The target was the RloB domain-containing protein from Bacteroidales.

Target sequence: MRKRKISKKKEPRTVFLVICEGETEREYVEILKLWYRLPVVIKTRVSGNKINQRLVDQYIYELGLDKDDDYRVFFVYDADIKDIVHRLKCMQGTLILSNPCIELWFMLHSKKFGKVCDSASIVKELKSSDTVWTNYQKGQFSYDQSKFLMTHTNKASENASKLRWPDNPSTNMSVFIDSLESVKKY

Starting minibinder sequence: MSEEEKEIQTNAKIALLAARAFAENKAKAGNPDFKEYYEELKEFDLDPPVDLEEVEEFIEFVKSKGKKSKDIKEFLAMLEELRSILQ

A model of the two together, with the target as the first chain:
Amino acid sequence: MRKRKISKKKEPRTVFLVICEGETEREYVEILKLWYRLPVVIKTRVSGNKINQRLVDQYIYELGLDKDDDYRVFFVYDADIKDIVHRLKCMQGTLILSNPCIELWFMLHSKKFGKVCDSASIVKELKSSDTVWTNYQKGQFSYDQSKFLMTHTNKASENASKLRWPDNPSTNMSVFIDSLESVKKY
Amino acid sequence: MSEEEKEIQTNAKIALLAARAFAENKAKAGNPDFKEYYEELKEFDLDPPVDLEEVEEFIEFVKSKGKKSKDIKEFLAMLEELRSILQ
Repeated sequence: MRKRKISKKKEPRTVFLVICEGETEREYVEILKLWYRLPVVIKTRVSGNKINQRLVDQYIYELGLDKDDDYRVFFVYDADIKDIVHRLKCMQGTLILSNPCIELWFMLHSKKFGKVCDSASIVKELKSSDTVWTNYQKGQFSYDQSKFLMTHTNKASENASKLRWPDNPSTNMSVFIDSLESVKKY
Repeated sequence: MSEEEKEIQTNAKIALLAARAFAENKAKAGNPDFKEYYEELKEFDLDPPVDLEEVEEFIEFVKSKGKKSKDIKEFLAMLEELRSILQ
């Protein structure tokens, strides 16, 4: 069926360990990884509700990282489970929260939004916000959805800046974007 | 590699990721055809340049199964987009 290339070059670079609540967050970060072609190594993990410091330490160990290595930890989570948010606030790393869910961030690529909503309502608003989102499904992005996200990031960050984090609705995903931009070599 | 070639490869890798995520989601929803397709797409290495011949071989593999469901048609459309990016 398919032959795989096995040769890889490993160079010392800054590592971003991005711990995602679910597959939607992971897939979004994977798109960012591919799109930006950054000099930083981005490694993603999906931890869900089982996140704790022991699991984070396990991920760091699996990556072969120690205290002398240059790495940062990010948590990319929805803010709809209060116990998980409280736990994350006590952990070492940068907390990226979308309230009520990451689909708010996607919708902000298309339009402003400031109304208190639950996650289901946000997904409905996303699907009606632009034709690119009509067929949106959790955990995946079409090619056109991915390109839309990457070409409208500045608009999303501007729209997010008008919201009061961490209230409903809000997101600080722009902090993660800014962190990526800060390591860019241009 | 030129900047144009790098951009083509970036777009191809995004399209490949989209097809892989689609197959994974259909496999998780209980469609065994997509479990096989997802496992095959996991073998694609995103670090080397995405190879047009490998994409074309995979398209023919999927077509060889003879399935015509709505999901298979959508999946094939995603793979054809990937192919078109590489041409």

All structures and binding effects here were inferred by computation, and none was measured.

## Trial 1: A18L

Compared with the starting design, our first template, A18L in the binder produced far looser predicted binding. A18, on helix 1, had rested against the target's S142. With leucine there, the binder could not be placed reliably, which suggested too little room for a larger side chain.

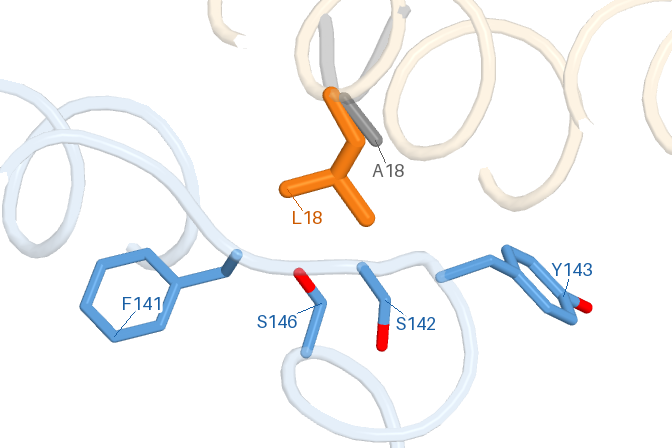
A18L is overlaid on the template's pose, with the old side chain gray, the new one orange, and target residues F141, S142, Y143 and S146 blue. Dashes in these pictures mark polar contacts in a single prediction; the text follows the consensus of the predictions, so the two can differ.

## Trial 2: L17D

L17D made the binder bind much worse, according to the prediction. L17, on helix 1, had lain against E30, I31 and L34 of a target helix, while the aspartate variant had no dependable binding position. Pressing a charge onto that largely nonpolar patch was probably costly.

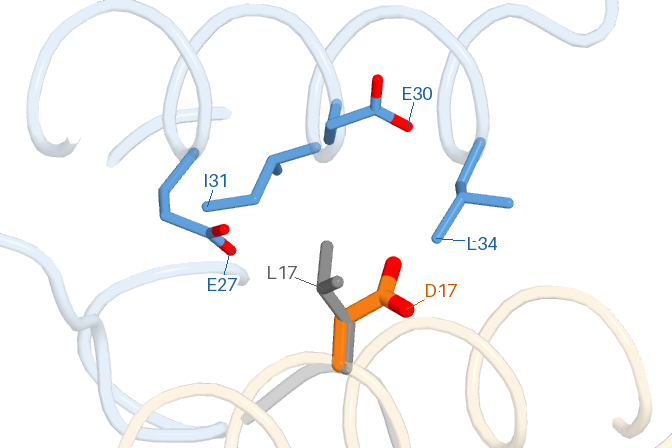
L17D is overlaid on the template's pose beside target residues E27, E30, I31 and L34.

## Trial 3: D45E

With D45E against the template, the predicted advantage went to the variant. Neither acid at this binder loop position held a lasting contact with the target, so local contacts did not explain the gain. Elsewhere, the binder's E3 acquired a salt bridge to the target's R37. The variant became the template.

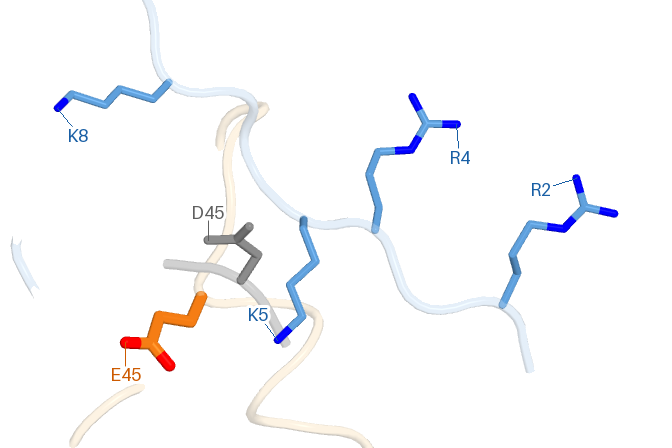
D45E is shown with target residues R2, R4, K5 and K8.

## Trial 4: A18L

A18L, now compared with the template carrying E45, again produced far looser modelled binding. Alanine's contact with the target's S142 gave way to an uncertain placement of the whole binder. The loop replacement had apparently done nothing to make room on helix 1.

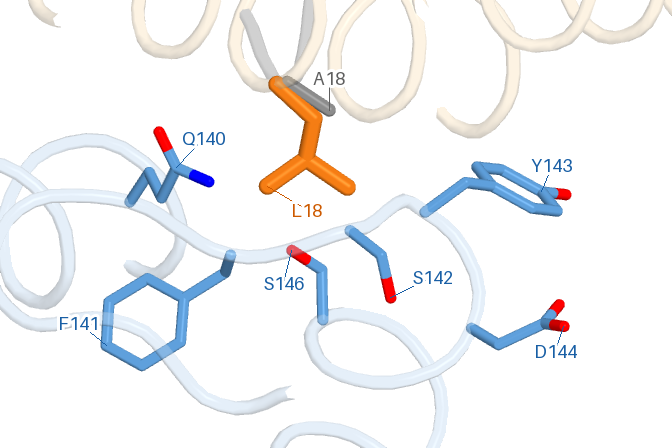
A18L is overlaid on the template's pose among target residues including F141, S142 and Y143.

## Trial 5: K28R

K28R was predicted to make the binder bind better. At this helix 1 position, lysine and arginine both formed a salt bridge with the target's E23. Arginine's broad, flat guanidinium group can engage both oxygens of a carboxylate, which may have improved the same pairing. R28 joined E45 in the template.

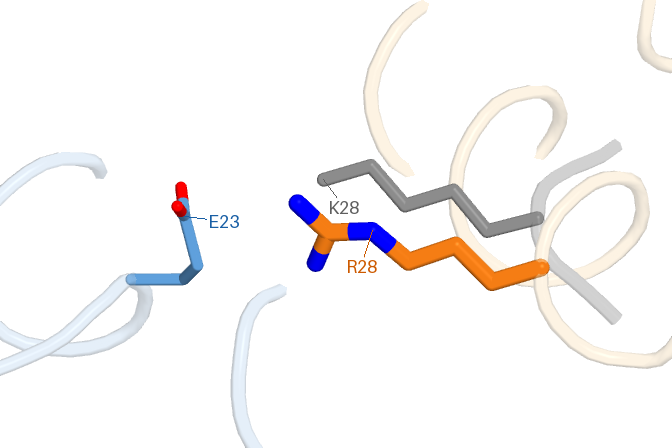
K28R is shown with the target's E23.

## Trial 6: E45D

Between E45D and the template, the computed advantage lay heavily with the template. By now E45, in the binder's loop, grazed the target's R4 and K5, whereas the restored aspartate kept no regular contact. Glutamate's extra methylene may have helped it reach this basic stretch, though such faint contacts hardly explained so large a loss.

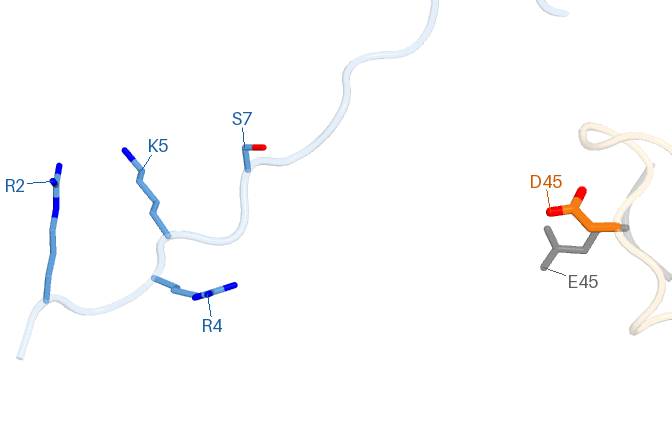
E45D is shown with target residues R2, R4, K5 and S7.

## Trial 7: E81A

Relative to the template, E81A in the binder gave looser predicted binding. E81, on helix 4, had leaned against the target's Y143 while sitting near the like charge of its D144. Alanine gave up both interactions, and the lost packing seemed to outweigh any relief from repulsion.

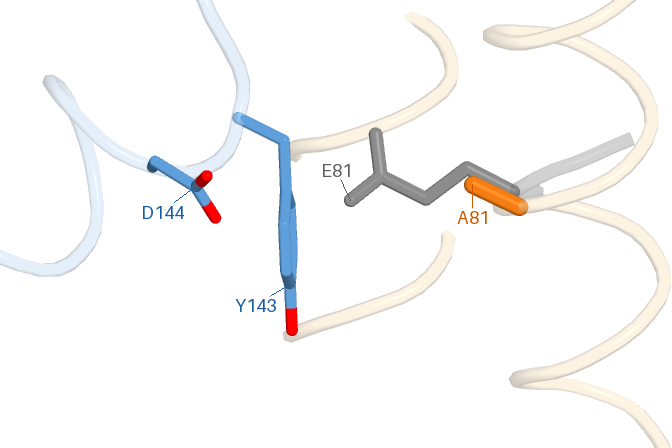
E81A is shown with target residues Y143 and D144.

## Trial 8: R28D

R28D left the binder binding far worse in the computation. R28 had tied helix 1 to the target's E23 through a salt bridge, and with aspartate no convincing complex emerged. The charge reversal likely turned attraction into repulsion, consistent with both lysine and arginine being accepted here.

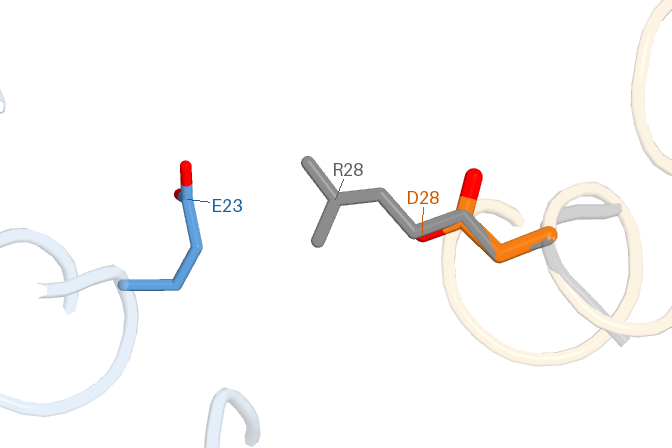
R28D is overlaid on the template's pose beside the target's E23.

## Trial 9: K13W

K13W against the template ended in a large predicted advantage for the template. K13, on binder helix 1, had touched the target's L34, but the variant's position on the target was uncertain. Lysine's slim, flexible hydrocarbon stem may have fitted where a rigid indole ring could not, even beside a nonpolar partner.

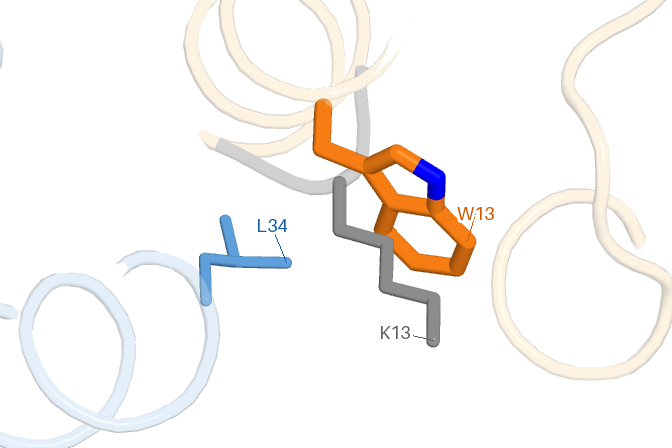
K13W is shown with the target's L34.

## Trial 10: E54Y

E54Y in the binder produced looser computed binding than the template. E54, on helix 3, had formed a salt bridge with the target's R2, and tyrosine made no lasting contact in its place. A neutral ring was presumably a poor substitute for an acid facing the target's positively charged N-terminus.

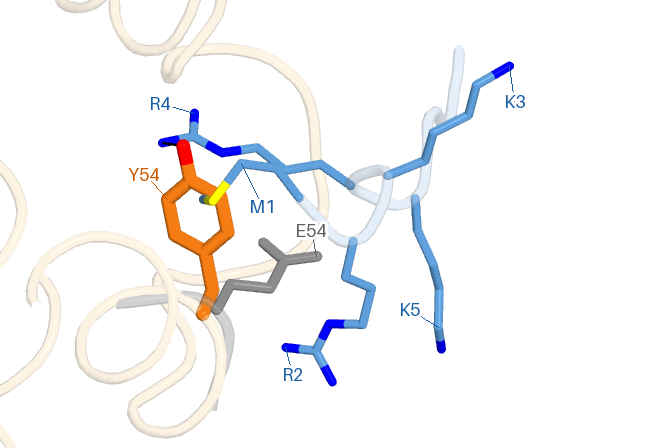
E54Y is shown with target residues M1 through K5.

## Trial 11: E81W

E81W was predicted to make the binder bind much worse. Glutamate on helix 4 had met the target's Y143, close to its D144, whereas tryptophan left the complex poorly defined. With alanine also disfavored, the site seemed to need enough length to reach the tyrosine without much bulk.

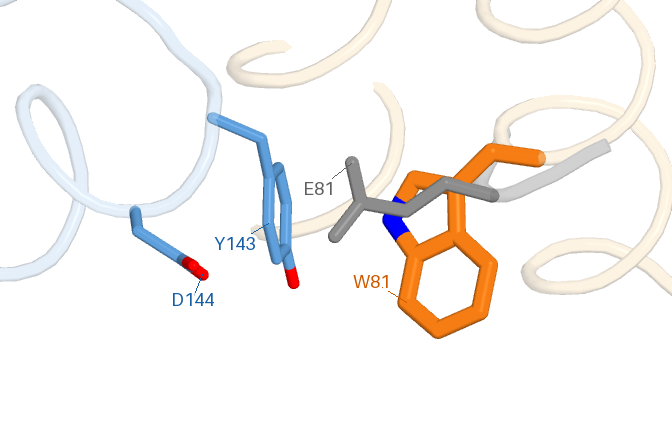
E81W is shown with target residues Y143 and D144.

## Trial 12: A15E

When A15E faced the template, predicted binding strongly favored the template. A15, on binder helix 1, had nestled against the target's Y143, and the glutamate variant could not be docked with any certainty. Crowding of the ring was one plausible cause, and repulsion from the target's D144 another.

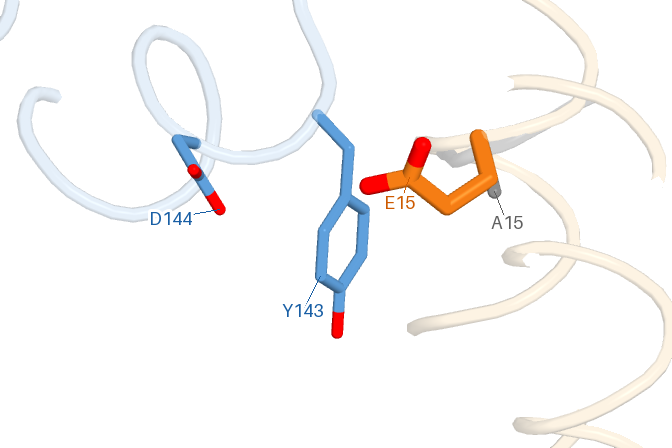
A15E is overlaid on the template's pose beside target residues Y143 and D144.

## Trial 13: E57Q

Compared with the template, E57Q in the binder gave far looser modelled binding. Neither side chain at this helix 3 position touched the target consistently, so contacts did not explain the result. The lost negative charge might have mattered for longer-range attraction or for the binder's own fold.

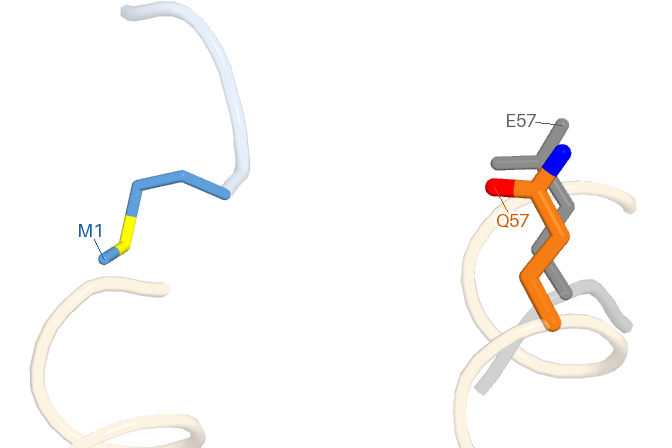
E57Q is shown with the target's M1.

## Trial 14: I85W

I85W made the binder's expected hold on the target much worse. I85, on helix 4, had been among the side chains surrounding the target's Y143. With tryptophan, no trustworthy arrangement of the two proteins was found, again suggesting that the space around this tyrosine could not take a large ring.

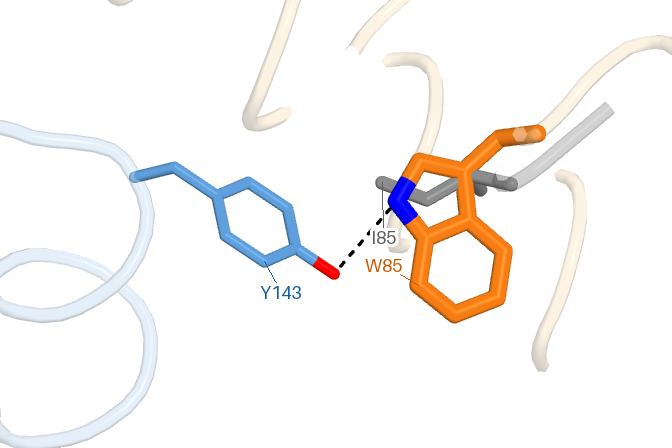
I85W is shown with the target's Y143.

## Trial 15: L17I

In L17I versus the template, the template had the predicted advantage. Leucine on binder helix 1 had reached the target's E30, I31 and L34, but isoleucine kept only L34. The binder's I14 also lost its contact with L34, while its R20 formed a salt bridge with the target's E27 and approached the like-charged R26. Branching closer to the backbone probably spoiled the fit, even at equal size.

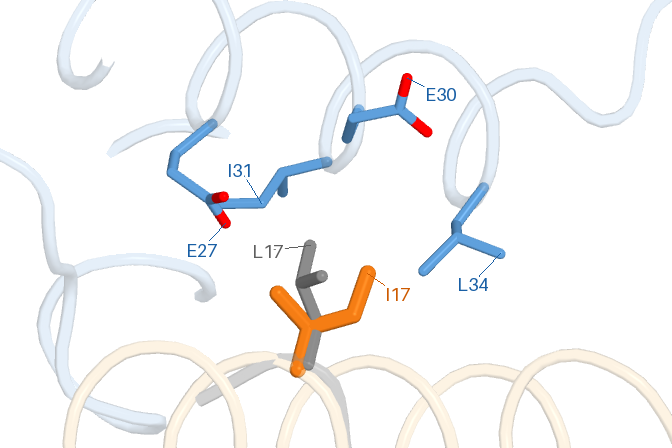
L17I is shown with target residues E27, E30, I31 and L34.

## Trial 16: A18F

A18F in the binder produced far looser predicted binding than the template. Alanine had sat against the target's S142, and phenylalanine, like leucine, left the binding mode unresolved. Both results suggested that helix 1 passed too close to the target here to carry a bulky side chain.

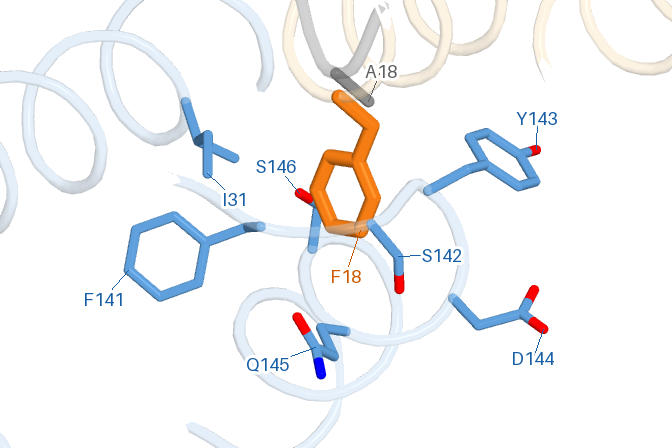
A18F is overlaid on the template's pose among target residues including I31, F141, S142 and Y143.

## Trial 17: E24R

E24R made the binder bind better in the prediction. E24, on helix 1, had formed a salt bridge with the target's R26 but lay near its acidic E23 and E27. Arginine reversed that balance, bridging to both acids at the price of a like charge near R26. It also lay along E23 and hydrogen-bonded to the backbone of the target's G139.

Elsewhere, the binder's I14 gained contact with the target's I31, and the binder's N25 gained a hydrogen bond to the target's K138 backbone. A better match to this mostly acidic patch was the likely reason for the improvement, and R24 was kept.

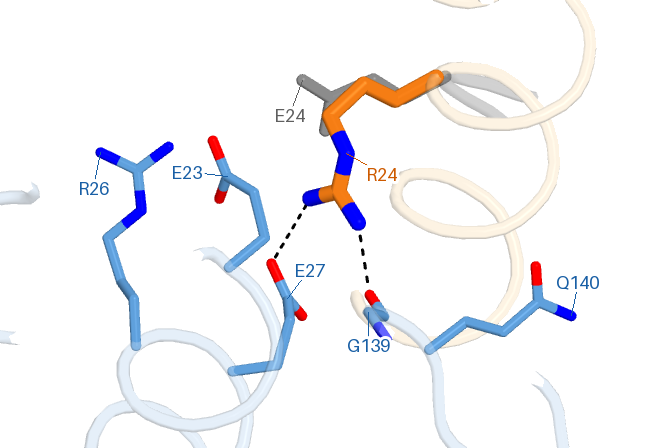
E24R is shown with target residues E23, R26, E27, G139 and Q140.

## The resulting design

The best design overall carried E24R+K28R+D45E and was predicted to bind far better than the starting design, with a confidently modelled interface.

Final sequence: MSEEEKEIQTNAKIALLAARAFARNKARAGNPDFKEYYEELKEFELDPPVDLEEVEEFIEFVKSKGKKSKDIKEFLAMLEELRSILQ

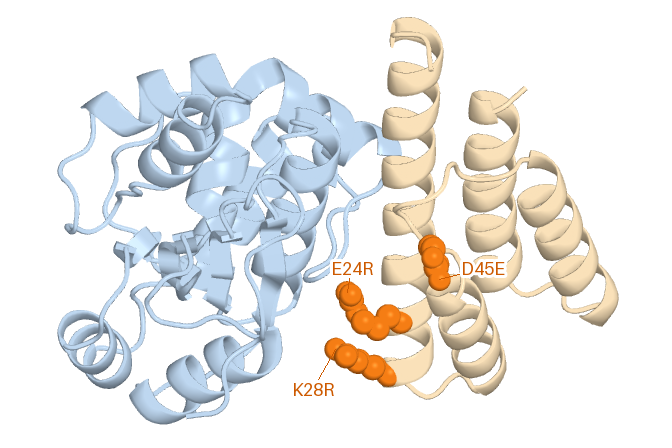
The whole final complex is shown with the target pale blue, the binder pale orange, and the side chains from E24R+K28R+D45E as orange spheres.

So what did this target want? The predictions favored an interface carried mainly by binder helix 1, with nonpolar packing in the middle and charge pairs at the ends. The binder's T10, K13, I14 and L17 covered the target's E30, I31, L34 and W35, with leucine preferred at 17. At one end, arginines were favored at binder positions 24 and 28, facing the target's E23 and E27 patch. At the other, the binder's E3 paired with the target's R37. The binder's N11 and N25 added hydrogen bonds, though they, like E3, T10 and I14, were never varied.

Around the target's S142 and Y143, the predictions favored small alanines at binder positions 15 and 18, supported by the medium-sized E81 and I85 from helix 4. Outside this core they favored glutamate at binder positions 45, 54 and 57, possibly to complement the target's basic N-terminus.

The predictions argued against added bulk at binder positions 13, 18, 81 and 85, against acids at 15, 17, 24 and 28, and against trimming E81 or neutralizing E54 or E57.